The starting design was a 115-residue nanobody with no well-defined predicted position on its target, the molybdopterin synthase sulfur carrier subunit of a Candidatus Geothermarchaeota archaeon. All structures and effects on binding described here came from calculation, not experiment.

Target sequence: MRVIIRVYMTLIGKLGWSTKEYTFDRDEIKFLKLVESDPSLYNAIKKYEGDRWRPIILVNGRHIEFLGGFEAVLKDGDSISIFPPLAGG

Starting nanobody: QVQLQESGGGLVQPGGSLRLSCAASGSVSSIMLYGWYRQPPGKQREWVATIVGPDITFYADSVKGRFAISRDNAKNTVYLQMNDLKPEDTAVYYCNALTYREPSWGQGTQVTVSS

Residues are numbered sequentially along each chain, not by an antibody scheme. Every mutation was in the binder and was made on the incumbent, the best design up to that point.

The first variant carried F58L in CDR2, where the phenylalanine had no assignable partners. It ranked lower, and the starting design stayed. The leucine version also lacked a reliable pose, so no contact could explain the difference.

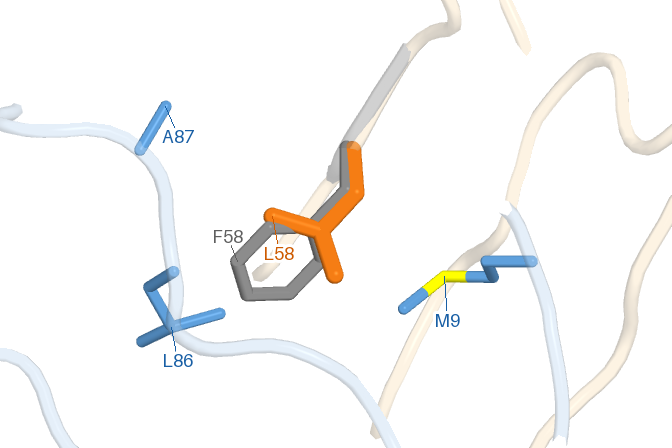
F58L near target M9, L86 and A87, with the old binder laid onto the new pose; close-ups show the old side chain in gray, the new one in orange and target residues in blue. Only one of the repeated predictions is pictured each time, with dashes for its possible hydrogen bonds; the discussion ignores those that don't recur across predictions.

L98R changed a CDR3 leucine that likewise had no defined contacts. It was predicted to be beneficial and became the incumbent. The arginine hydrogen-bonded to target H63, lay against H63 and E65, and formed a salt bridge with E65. Polar groups that leucine could not offer probably helped the binder settle on this helix-and-loop patch.

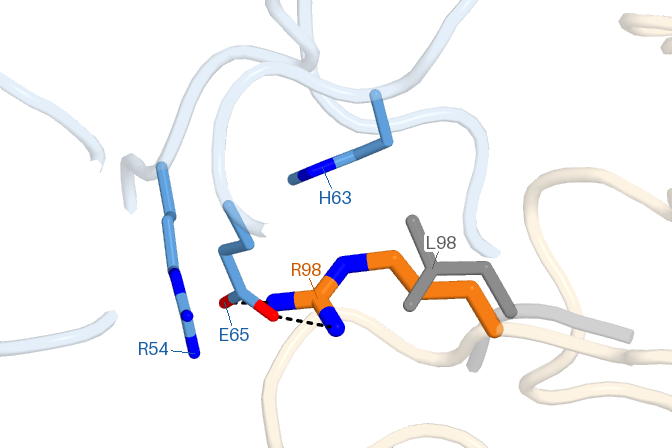
L98R with target R54, H63 and E65.

I56Y replaced a CDR2 isoleucine resting on target Y8 and F83. The variant outperformed the incumbent in silico and was carried forward. Tyrosine kept both partners and reached target M9, although binder M32 lost touch with target L86. The broad ring likely covered this hydrophobic surface more fully.

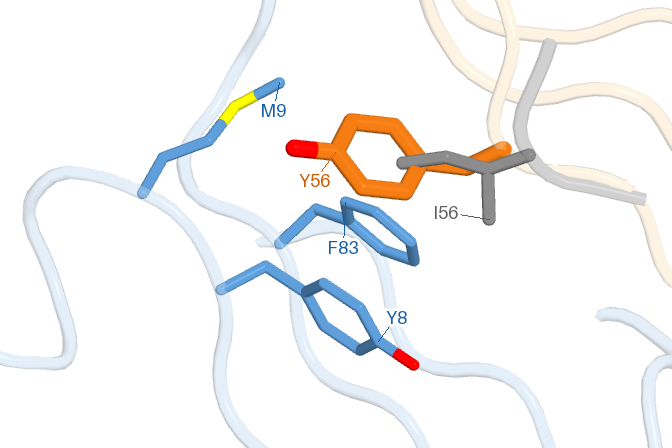
I56Y with target Y8, M9 and F83.

G53N added a side chain to a CDR2 glycine that grazed target L86. It was inferior by the score and was dropped. The asparagine only brushed target M9 and A87 through G89, perhaps placing a polar amide where it found no good partner.

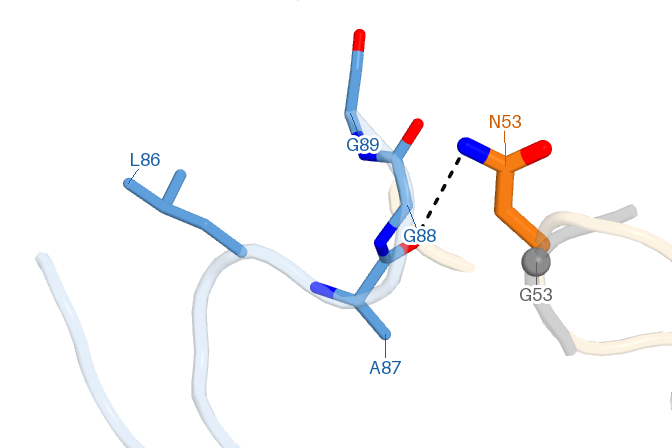
G53N with target L86, A87, G88 and G89.

F58W enlarged a ring that by now lay on target L58, G61, S81 and F83. The change was predicted to be neutral and was not kept. Tryptophan held the same partners, while binder Y56 lost target M9 and binder R101 came near the like-charged target R52. The extra ring area seemed to offer no net gain.

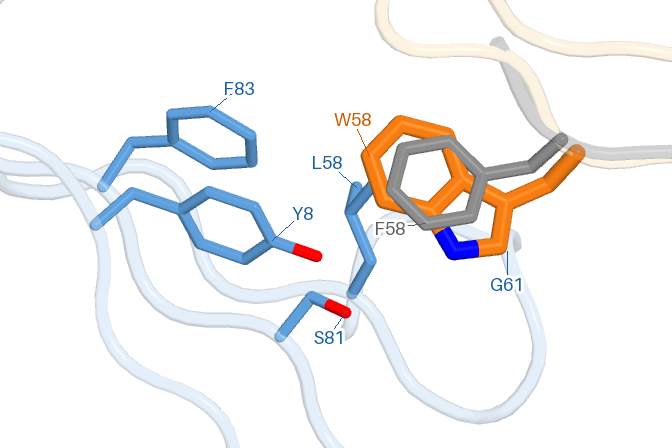
F58W with target Y8, L58, G61, S81 and F83.

The next variant combined S29D, G53D, Y100E and R101Q. Binder S29 had shared a backbone hydrogen bond with target G88, and G53 had skimmed L86. In CDR3, Y100 had leaned on target R52 and made a backbone hydrogen bond to R54, which R101 touched lightly. The set ranked far lower and was discarded. No dependable pose remained, despite the apparent appeal of acids near target arginines, and no single mutation could be blamed.

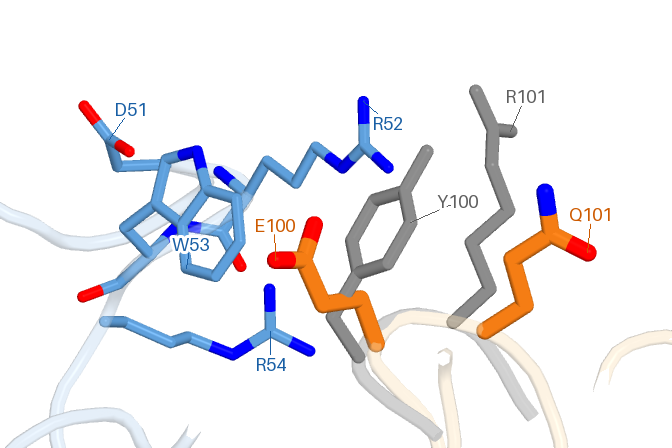
Y100E and R101Q with target D51, R52, W53 and R54, the variant laid onto the earlier design's pose.

M32Q altered a CDR1 methionine in contact with target I56. It was predicted to be helpful and gave the new incumbent. Glutamine sat against the same residue, so the contacts did not explain the gain.

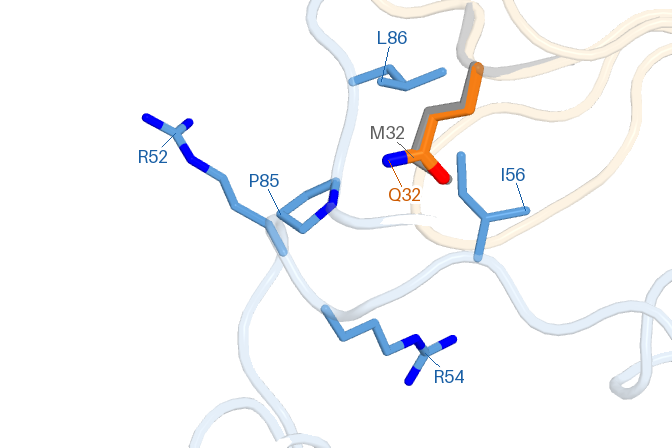
M32Q with target R52, R54, I56, P85 and L86.

V52A trimmed a CDR2 valine that sat on target F83. This variant underperformed in silico and was set aside. Alanine still met F83, and binder R98 regained a salt bridge with target E65 that the incumbent lacked. However, the binder's S29 lost its bond to target G88, and its L33 left target H63. The smaller side chain may have supported the surrounding interface less well.

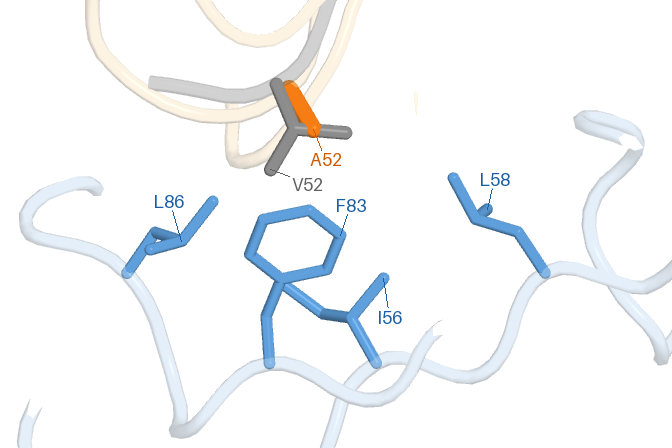
V52A with target I56, L58, F83 and L86.

V28L, N96K, Y100W and P103Y were tried together. Binder V28 had no lasting contact, N96 grazed target F66, P103 rested on F66, and Y100 engaged R52 and R54. The combination was predicted to be deleterious, leaving the incumbent in place. L28 remained free, K96 met target F66, Y103 met E65 and F66, and W100 lay on R52 and W53 without the backbone bond. Binder R98 traded packing on E65 for a salt bridge, while Y37 lost target F66 and L33 lost H63. The bulkier residues may collectively have displaced existing contacts.

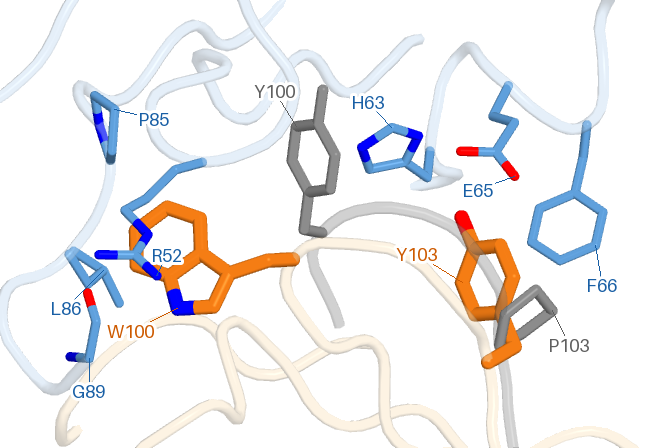
Y100W and P103Y with target R52, H63, E65, F66, P85, L86 and G89.

Another variant joined V28T, L33F, F58L and Y100W. Binder V28 had been free, L33 had touched target H63, F58 had covered the patch around target L58 and F83, and Y100 had engaged R52 and R54. It was far inferior by the score and was not pursued. The model could no longer place the binder with confidence. F58L was a plausible contributor given its earlier result, but it was not isolated here.

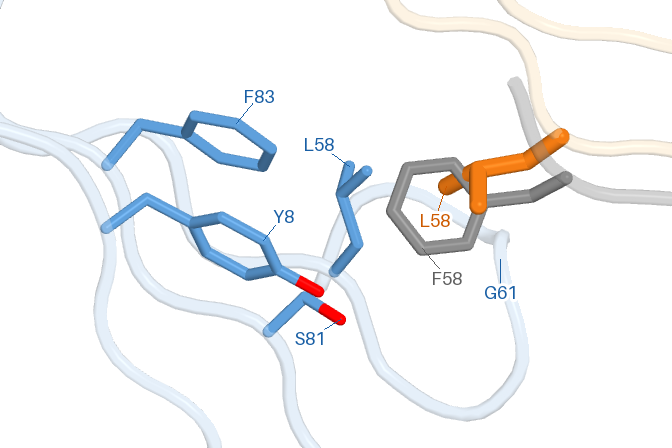
F58L with target Y8, L58, G61, S81 and F83.

N96I changed the CDR3 asparagine at the edge of target F66. It was predicted to be harmless but no improvement, so the asparagine stayed. Isoleucine made fuller contact with the ring, which apparently counted for little.

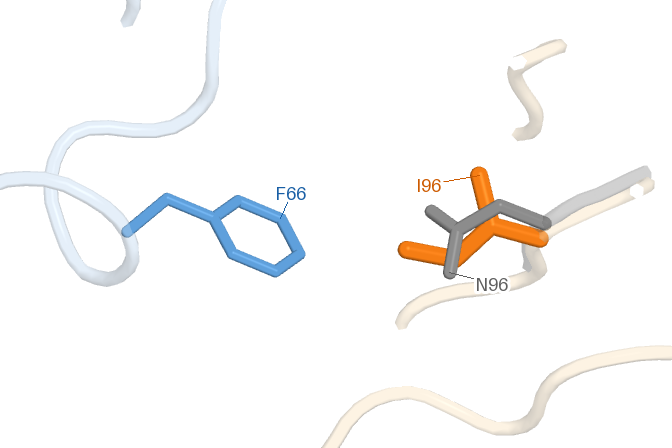
N96I with target F66.

I31T, G53E, N96D and Y100R came as a group. Binder I31 had no regular partner, G53 and N96 lightly touched target L86 and F66 respectively, and Y100 held R52 and R54. The group was predicted to be strongly harmful and was dropped. T31 stayed free, E53 brushed target M9 and L86, D96 brushed F66, and R100 made no lasting contact. Binder L33 gained target I56, but S29 lost its bond to G88. Acids beside hydrophobic residues and an arginine near target arginines could each have contributed.

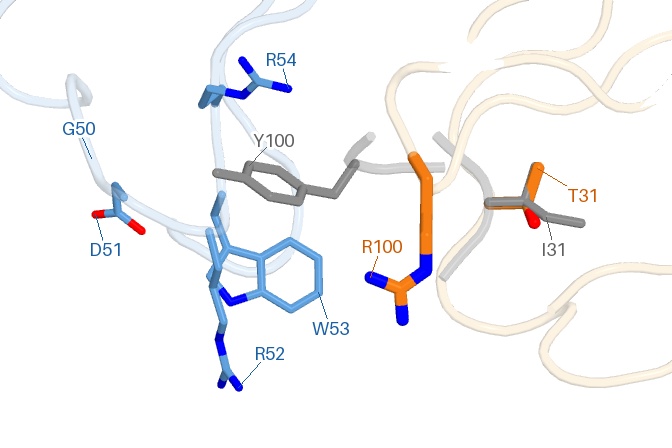
Y100R and I31T with target G50, D51, R52, W53 and R54.

V52I lengthened the valine on target F83. It ranked about level with the incumbent, which was retained. Isoleucine also reached target I56 and L86, while binder L33 lost H63. Taken with the alanine result, this suggested that valine already supplied enough bulk.

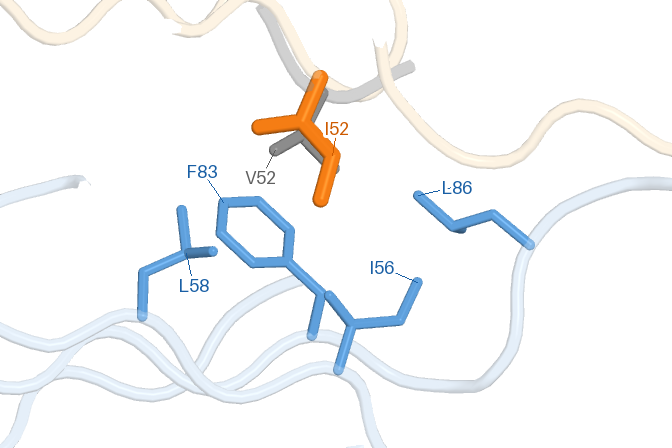
V52I with target I56, L58, F83 and L86.

T50Y replaced a CDR2 threonine that hydrogen-bonded to the backbone of target G61. The variant underperformed badly in silico and was discarded. Tyrosine lay against target L58, R62 and H63 but gave up that bond. Binder L33 lost H63 and W105 lost target F66, although the salt bridge from R98 to E65 returned. The ring was probably too large for a site suited to a short hydroxyl side chain.

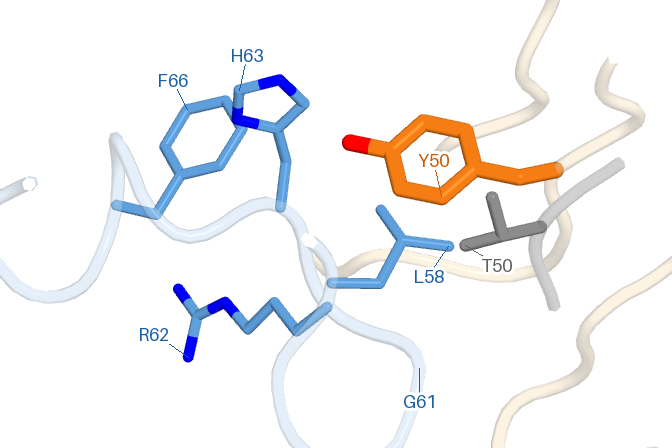
T50Y with target L58, G61, R62, H63 and F66.

F58E put an acid in place of the ring covering target L58, G61, S81 and F83. It was predicted to be strongly deleterious, and phenylalanine stayed. Glutamate touched only G61, and binder Y56 exchanged target Y8 and M9 for L58. A charge on this largely nonpolar surface likely disturbed both aromatic positions.

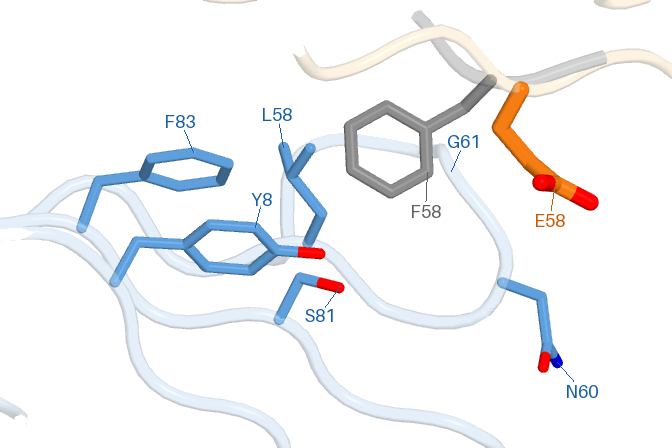
F58E with target Y8, L58, N60, G61, S81 and F83.

R98H changed the arginine that hydrogen-bonded to target H63, lay on H63 and E65, and sat near the like-charged R54. The two designs were about equal by the score, and arginine was kept. Histidine preserved the hydrogen bond and packing and added target F66. Polar contact here therefore seemed to matter more than a full positive charge.

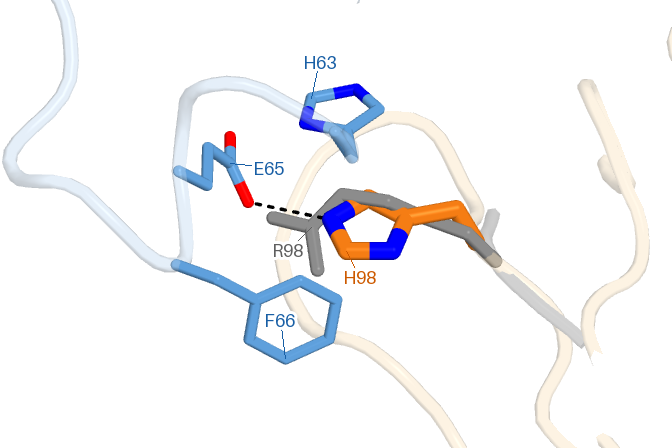
R98H with target H63, E65 and F66.

G53W placed a large ring where glycine had skimmed target L86. It was predicted to be neutral and was not adopted. Tryptophan settled on target M9 as binder Y56 lost that residue, apparently an even trade. Size alone was thus unlikely to explain the earlier asparagine result.

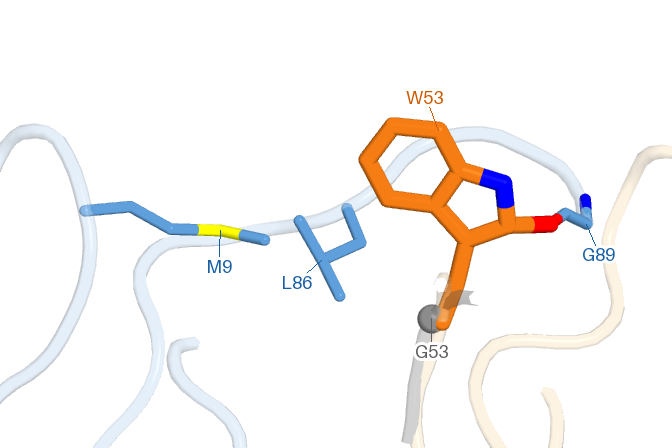
G53W with target M9, L86 and G89.

Y56D removed the ring lying across target Y8, M9 and F83. It ranked much lower, and tyrosine was retained. No reliable pose survived, probably because a short, charged side chain could not cover a hydrophobic patch that had accepted both isoleucine and tyrosine.

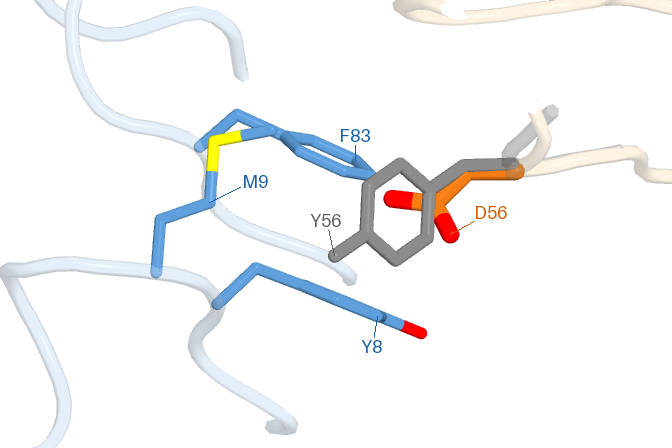
Y56D with target Y8, M9 and F83, the variant laid onto the earlier design's pose.

V28T, S30T, L33V and Y100T were introduced together. Binder V28 and S30 had no persistent partners, L33 touched target H63, and Y100 engaged R52 and R54. The variant was superior by the score and became the incumbent. T28 grazed target G88 and T30 grazed W53, while V33 rested on I56 and T100 on R52 and W53. Binder I31 gained backbone hydrogen bonds to target G88 and G89, and T50 gained packing on L58. The compact, branched side chains may have let CDR1 fit the target's tail more closely, but none could be credited individually.

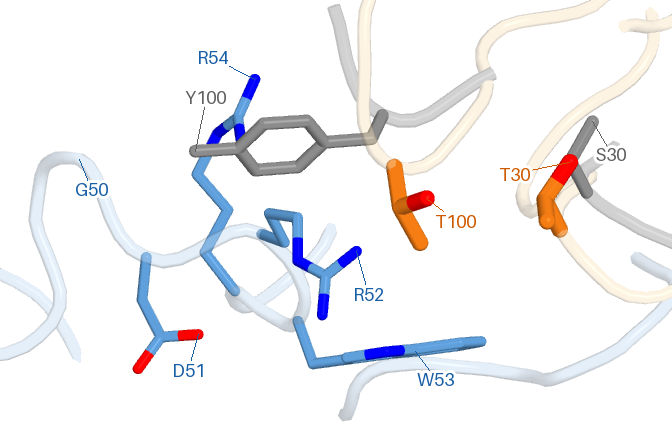
Y100T and S30T with target G50, D51, R52, W53 and R54.

That variant was the best overall. With V28T, S30T, M32Q, L33V, I56Y, L98R and Y100T, it ranked far higher than the start and had a confidently predicted interface.

Final nanobody: QVQLQESGGGLVQPGGSLRLSCAASGSTSTIQVYGWYRQPPGKQREWVATIVGPDYTFYADSVKGRFAISRDNAKNTVYLQMNDLKPEDTAVYYCNARTTREPSWGQGTQVTVSS

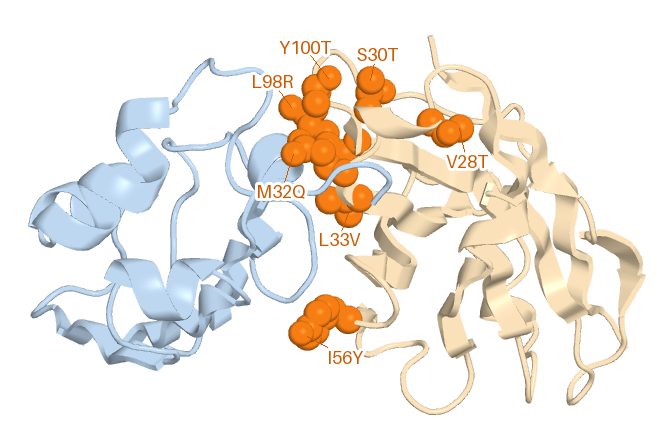
The final complex, with the target in pale blue, the binder in pale orange and side chains that differ from the start as orange spheres.

For this target, the predictions favored hydrophobic cover of the strand surface around Y8, L58 and F83, mainly from CDR2. That meant tyrosine at binder position 56, phenylalanine or tryptophan at 58, valine or isoleucine at 52, and a small threonine at 50 bonding to the backbone of target G61. Beside target H63 and E65, they favored arginine or histidine at binder position 98, and a salt bridge alone did not guarantee a higher rank.

In the best model, the backbones of binder S29 and I31, along with framework R71, held the target's terminal glycines. Binder Q32 and V33 met target I56, and T100 met R52 and W53. Framework Y37 and W105 rested on target F66, and W47 on G61 and R62, though these framework residues were never varied.

The predictions argued against acids at binder positions 56 and 58, leucine at 58, a bulky ring at 50, alanine at 52 and asparagine at 53. Sets of mutations adding several charges also fared poorly, and extra hydrophobic bulk at 52, 53, 58 or 96 brought no predicted gain on its own.